The target was a nucleotidyltransferase from Methanobacteriaceae.

Target sequence: MDFKLATELTRDIKKIKGVLSVIYPGAAASKTLKNVDLMVVHTAPSESNFSKVNDLVSGKFHIKQVTLDELGTNPELTAAMEGEGVLLHGKAVDITAEGMNLKSRIILTYDTTKMNQNDRNKLNRALYGGISTYKKDGERIVKEYPGIVSKINAQKLGKGVLMVDRFNSSLVTQTLKTFQAQWKEIPVWTY

Starting minibinder sequence: MELVRKYLPDEKNIEKLKAYLKRQGLDPDDEEILEIFAYNVALEKEGKRYIGVLPFDEEILKII

All structures and effects on binding described here were computed, and none was measured experimentally.

## Design 1: Asn40 to Arg

Asn40, in the binder's third helix, lay against Val86 and Leu87 of a target strand and hydrogen-bonded to the Leu87 backbone. Mutating it to Arg appeared to impair predicted binding severely. The binder could no longer be placed reliably, possibly because the long, charged arginine could not reproduce a short amide's fit against the strand.

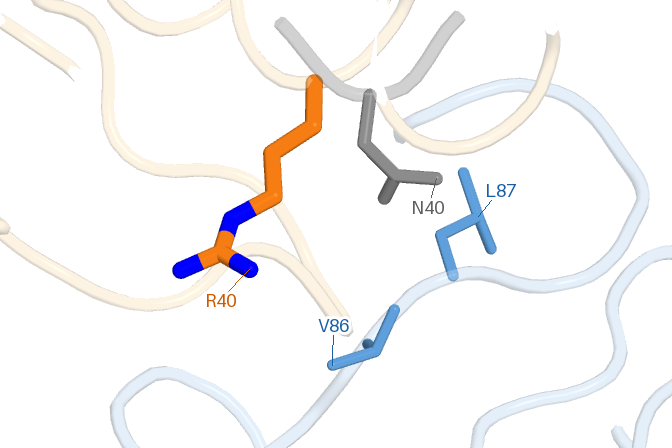
Asn40 to Arg, with the old side chain in gray, the new one in orange and target residues Val86 and Leu87 in blue. These views use one predicted model apiece and draw its polar contacts as dashes; the text follows the consensus of the predictions, so the two can differ.

## Design 2: Gly52 to Trp

Gly52, in a binder loop, formed backbone hydrogen bonds with target Met81, Val86 and Leu87. The prediction for Gly52 to Trp was a large setback, with no dependable complex. Glycine probably let the two backbones approach more closely than a bulky indole would allow.

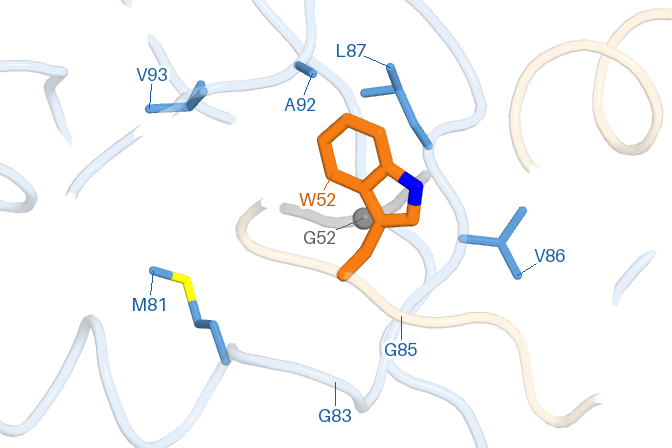
Gly52 to Trp among target residues including Met81, Val86 and Leu87.

## Design 3: Asp30 to Leu

Binder loop residue Asp30 formed a salt bridge with Lys4 on a target helix. Asp30 to Leu, when placed in the starting design, shifted modelled binding very unfavorably and left the binder's position uncertain. Leucine cannot pair with a charge, and a hydrophobic group may also have been poorly suited to this polar site.

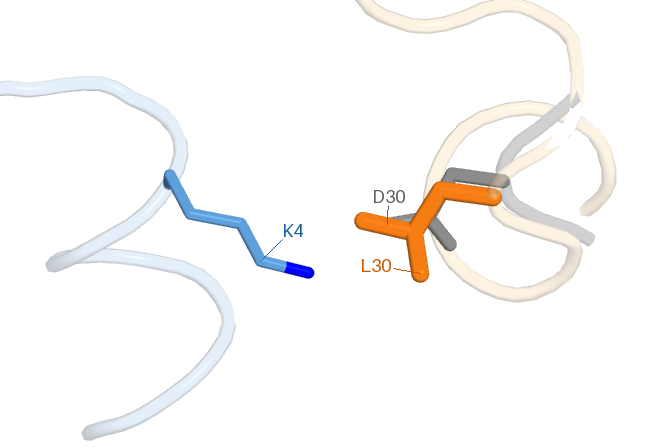
Asp30 to Leu, overlaid on the earlier design's pose, beside target Lys4.

## Design 4: Val53 to His and Pro55 to Thr

Val53 and Pro55, in a binder loop, only grazed the target loop from Gly83 to Gly85. Mutating them to His and Thr, respectively, was expected to weaken binding greatly. No reliable arrangement emerged. Their light contacts did not explain so large a loss, and neither mutation could be singled out.

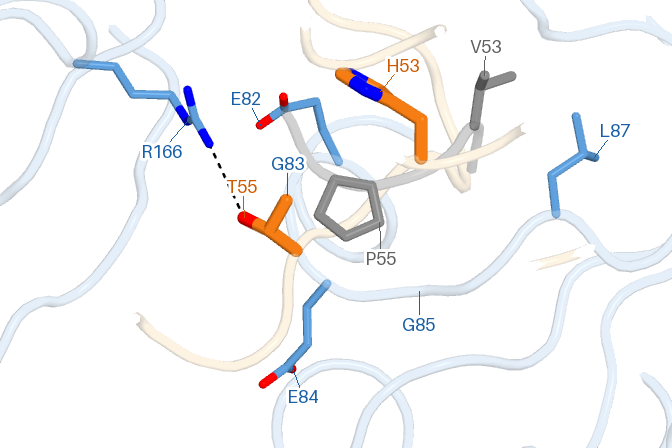
Val53 to His and Pro55 to Thr near target Glu82 to Gly85, Leu87 and Arg166.

## Design 5: Glu32 to Asp and Val53 to Asn

Glu32, in the binder's third helix, formed a salt bridge with target Arg11, while binder Val53 brushed target Gly83 to Gly85. Glu32 to Asp with Val53 to Asn appeared to impair predicted binding sharply, giving no trustworthy complex. The shorter acid may have fallen short of Arg11, or the polar asparagine may have unsettled the binder loop.

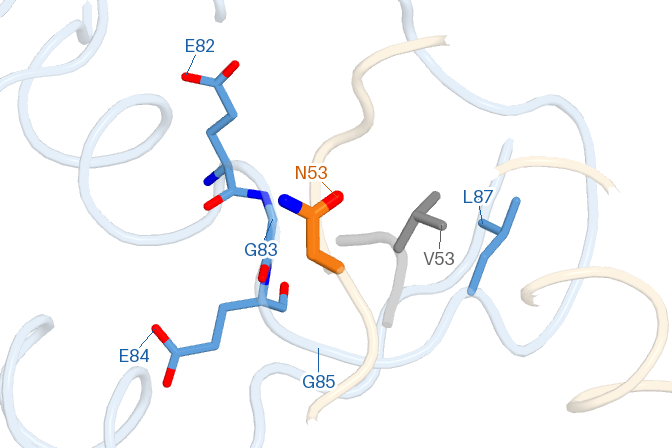
Val53 to Asn, overlaid on the earlier design's pose, with target Glu82 to Gly85 and Leu87.

## Design 6: Pro55 to Arg

Binder Pro55, which made only marginal contact with target Gly83 to Gly85, was mutated to Arg. The computed result was an improvement, and the mutation was carried forward.

Arg55 rested against target Gly83 and formed a backbone hydrogen bond with it. Binder Lys48 gained contact with target Asp94, binder Gly52 exchanged its backbone bond to target Val86 for one to Glu84, and binder Arg49 lost contact with target Trp189. Removing proline frees a backbone NH and relaxes the chain, which may have helped the two loops fit together.

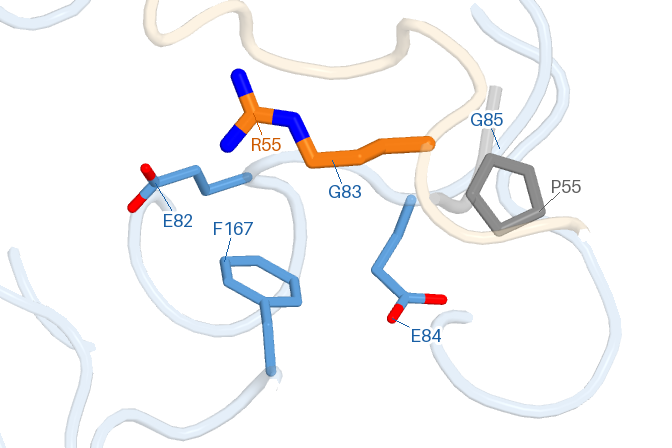
Pro55 to Arg with target Glu82 to Gly85 and Phe167.

## Design 7: Ile36 to Phe and Lys48 to His

Ile36, in the binder's third helix, sat against target Thr7 and Leu88, and binder loop residue Lys48 touched target Asp94. Ile36 to Phe and Lys48 to His, when placed in the best design so far, shifted predicted binding very unfavorably. No binding mode could be assigned with confidence. Crowding by the phenyl ring or loss of positive charge near Asp94 could have contributed.

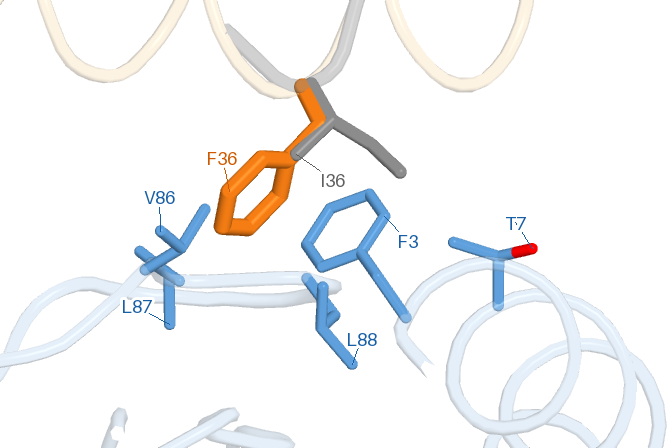
Ile36 to Phe, overlaid on the earlier design's pose, with target Phe3, Thr7 and Val86 to Leu88.

## Design 8: Asp30 to Asn

Binder Asp30, the salt-bridge partner of target Lys4, was mutated to the similarly sized but neutral Asn. This was expected to weaken binding. Asn30 kept no stable target contact, while binder Arg49 gained packing against target Trp189 and lost it against Ile95. Since both Asn and Leu fared worse than Asp, the negative charge probably mattered here.

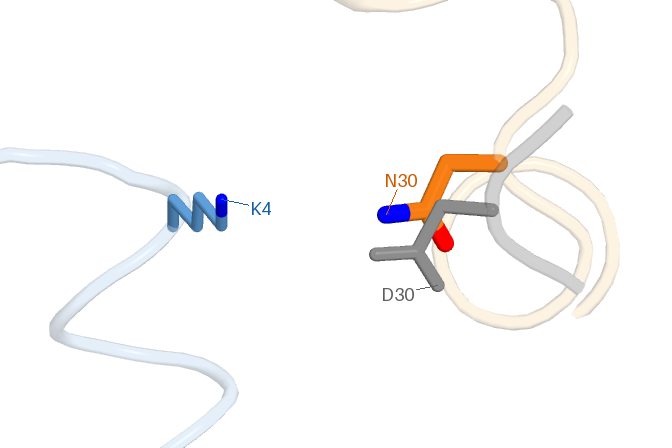
Asp30 to Asn beside target Lys4.

## Design 9: Asn40 to Ile

Binder Asn40 contacted target Val86 and Leu87 and bonded to the latter's backbone. Asn40 to Ile appeared to impair modelled binding severely, leaving the complex poorly defined. Isoleucine matches the nonpolar neighbors, but its side chain cannot hydrogen-bond. Together with the arginine result, this suggested a need for a compact polar group.

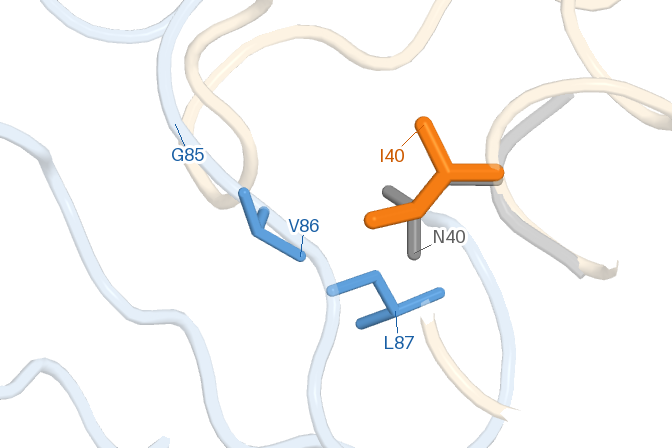
Asn40 to Ile, overlaid on the earlier design's pose, with target Gly85, Val86 and Leu87.

## Design 10: Leu26 to Phe and Leu43 to Phe

Leu26, in a binder loop, touched target Phe3, and Leu43, in the binder's third helix, touched target Ala92. Mutating both to Phe was a major predicted setback, and no credible placement was found. Either site may have lacked room for a rigid aromatic ring, but the effects were not separated.

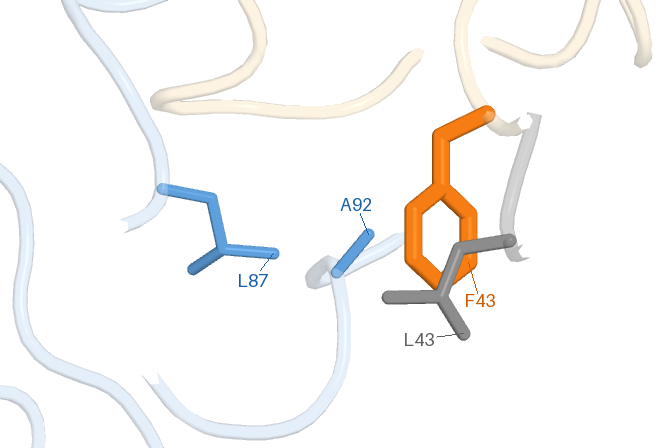
Leu43 to Phe with target Leu87 and Ala92.

## Design 11: Tyr50 to Phe

Binder loop residue Tyr50 lay along target Ala92, Val93 and Asp94 and shared a backbone hydrogen bond with target Gly83. Tyr50 to Phe, when placed in the best design so far, left predicted binding about where it was. Phe50 kept the same contacts, suggesting that the hydroxyl added little. The mutation was not carried forward.

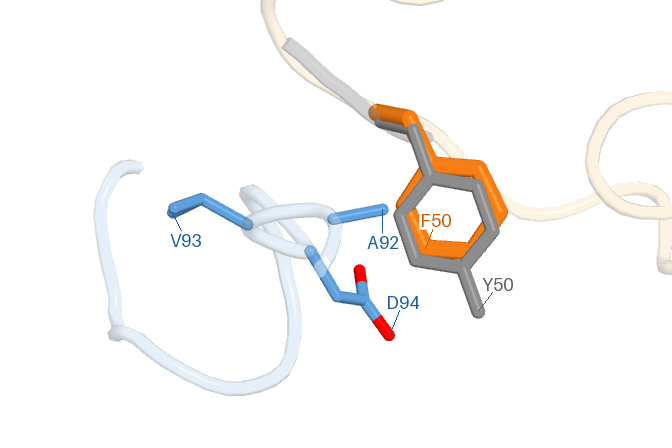
Tyr50 to Phe with target Ala92, Val93 and Asp94.

## Design 12: Tyr39 to Phe

Tyr39, in the binder's third helix, leaned on target Leu87 and hydrogen-bonded to the backbone of target Gly90. Tyr39 to Phe was expected to weaken binding. The ring still met Leu87, but the hydrogen bond disappeared, as did the packing of binder Arg49 and Val53 against target Ile95 and Leu87, respectively. Unlike that of Tyr50, this hydroxyl seemed to help anchor the binder.

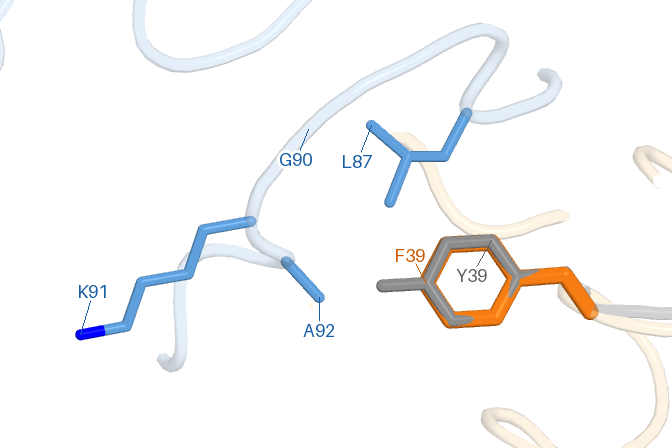
Tyr39 to Phe with target Leu87, Gly90, Lys91 and Ala92.

## Design 13: Leu43 to Met

Binder Leu43 rested on Ala92 in a target loop. Leu43 to Met appeared to impair computed binding. Met43 still touched Ala92, and binder Glu32 gained a salt bridge with target Lys4, so the contacts did not account for the decline. Branched leucine may simply have fitted better than flexible methionine.

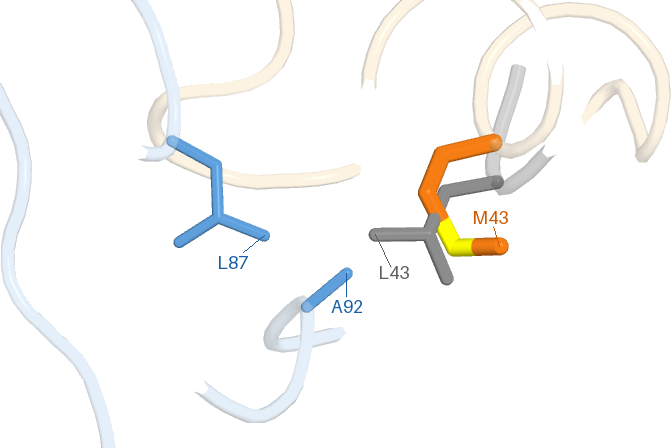
Leu43 to Met with target Leu87 and Ala92.

## Design 14: Tyr50 to Phe and Asp57 to Leu

Binder Tyr50 contacted target Gly83 and Ala92 to Asp94, whereas binder loop residue Asp57 had no persistent target contact. The prediction for Tyr50 to Phe with Asp57 to Leu was a large setback, without a reliable complex. Because Tyr50 to Phe alone had been neutral, the loss pointed to Asp57 to Leu or to the combination. The aspartate may have supported the binder's own loop shape.

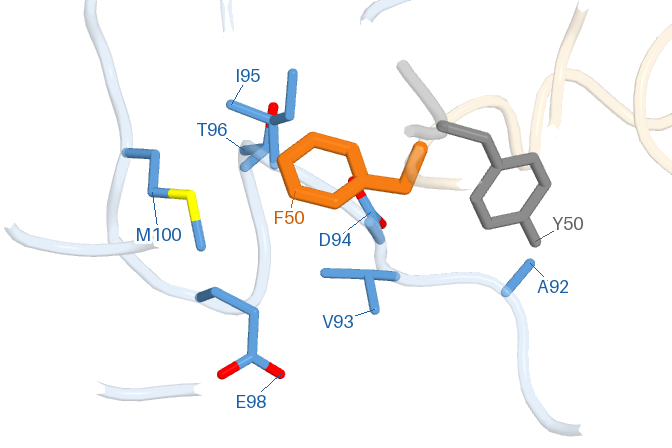
Tyr50 to Phe, overlaid on the earlier design's pose, with target residues including Ala92 to Thr96.

## Design 15: Glu44 to Arg and Phe56 to Val

Glu44, in the binder's third helix, had no lasting target contact, and binder loop residue Phe56 lay against target Phe167. Glu44 to Arg and Phe56 to Val, when placed in the best design so far, shifted predicted binding favorably, and both were carried forward.

Arg44 only skimmed target Gly83 and Phe167, and Val56 lightly touched target Ser170 and Leu171. Binder Arg55 traded its packing and backbone-to-backbone bond with Gly83 for a salt bridge with target Glu84, and binder Glu32 gained one with target Lys4. The benefit may thus have been indirect, through better charge pairing, and could not be credited to either mutation alone.

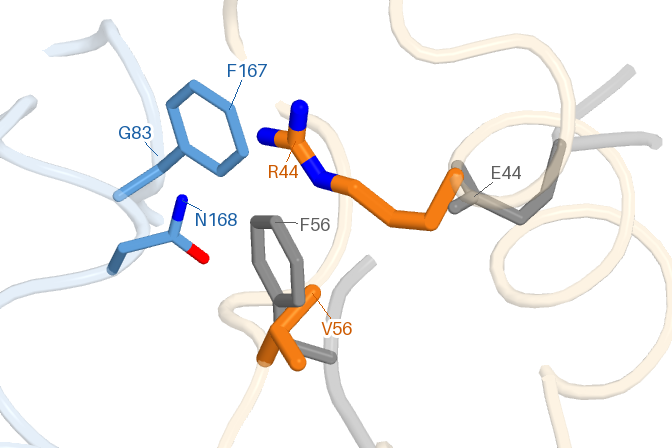
Phe56 to Val and Glu44 to Arg with target Gly83, Phe167 and Asn168.

## Design 16: Val53 to Asn

In the best design so far, binder Val53 sat against target Leu87. Val53 to Asn, this time alone, was expected to weaken binding. Asn53 made a backbone hydrogen bond with target Glu84 but no longer packed against Leu87. The new bond apparently did not compensate for the lost hydrophobic contact.

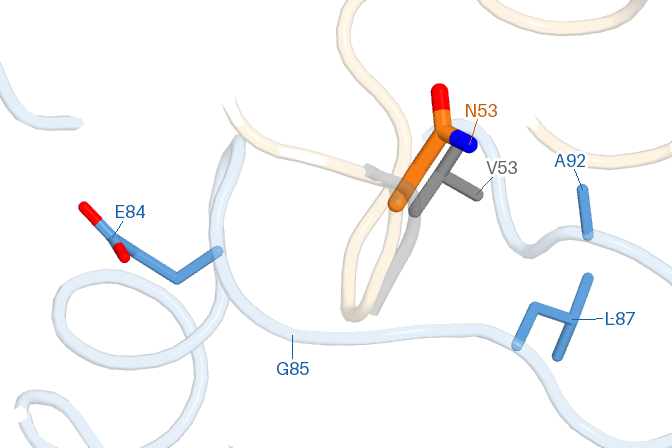
Val53 to Asn with target Glu84, Gly85, Leu87 and Ala92.

## Design 17: Arg44 to Glu and Tyr50 to Ala

Binder Arg44 grazed target Gly83 and Phe167, and binder Tyr50 covered target Ala92 to Asp94. Arg44 to Glu with Tyr50 to Ala appeared to impair predicted binding greatly, and the binder's placement became unreliable. Loss of the aromatic ring was a plausible cause, since earlier designs had tolerated Glu44, but the charge reversal could also have contributed.

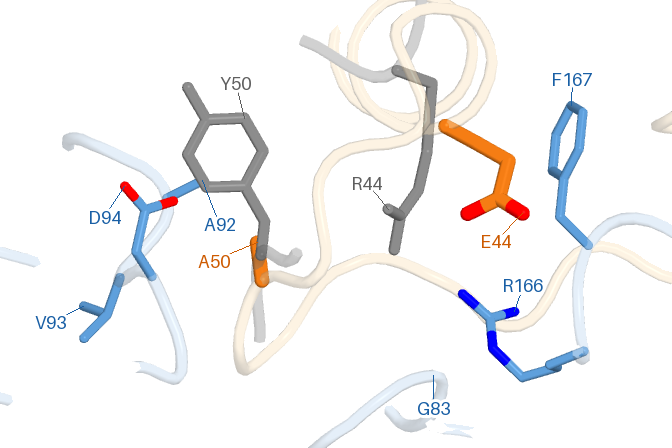
Tyr50 to Ala and Arg44 to Glu with target Gly83, Ala92 to Asp94, Arg166 and Phe167.

## The best design overall

Design 15 was the best overall, carrying Glu44 to Arg, Pro55 to Arg and Phe56 to Val. Its predicted binding was far better than that of the starting design, and its interface was modelled with confidence.

Final sequence: MELVRKYLPDEKNIEKLKAYLKRQGLDPDDEEILEIFAYNVALRKEGKRYIGVLRVDEEILKII

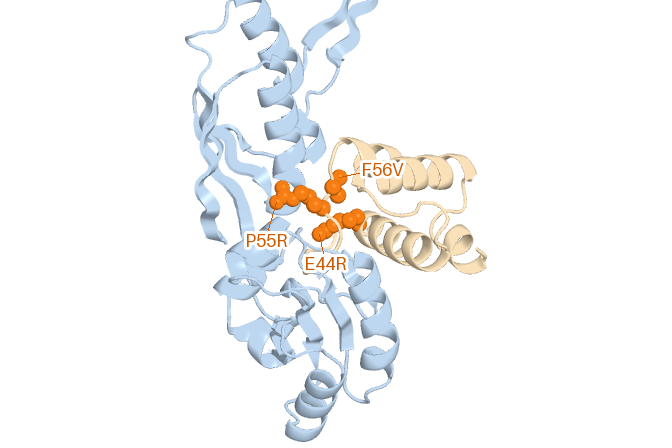
The whole final complex, with the target in pale blue, the binder in pale orange and side chains that differ from the start as orange spheres.

## What the predictions favored

The predictions favored a binder loop running backbone to backbone with the target. Binder Arg49, Ile51, Gly52 and Leu54 supplied these hydrogen bonds, and Ile51 also filled a largely hydrophobic site including target Ile23, Leu71, Met81 and Val93. The preferred loop had an aromatic ring at position 50, glycine at 52 and a nonpolar valine at 53. Arginines at 49 and 55 complemented target Glu82 and Glu84, while binder Arg44 and Val56 were supported only as a pair.

In the binder's third helix, the models favored side chains that bonded to the target backbone, namely the Asn40 amide and Tyr39 hydroxyl, along with leucine at 43. Binder Leu26, Ile33, Ile36 and Phe37 covered the patch around target Phe3, Thr7, Val86 and Leu88, and binder Asp30 and Glu32 paired with target Lys4 and Arg11. Of these residues facing the target's first helix, only Asp30 was mutated alone.

The predictions argued against adding bulk at close contacts, neutralizing binder Asp30, removing the hydrogen-bonding groups at 39 and 40, or making 53 polar. They also favored keeping binder Asp57 over a hydrophobic replacement, even though it had no stable partner on the target.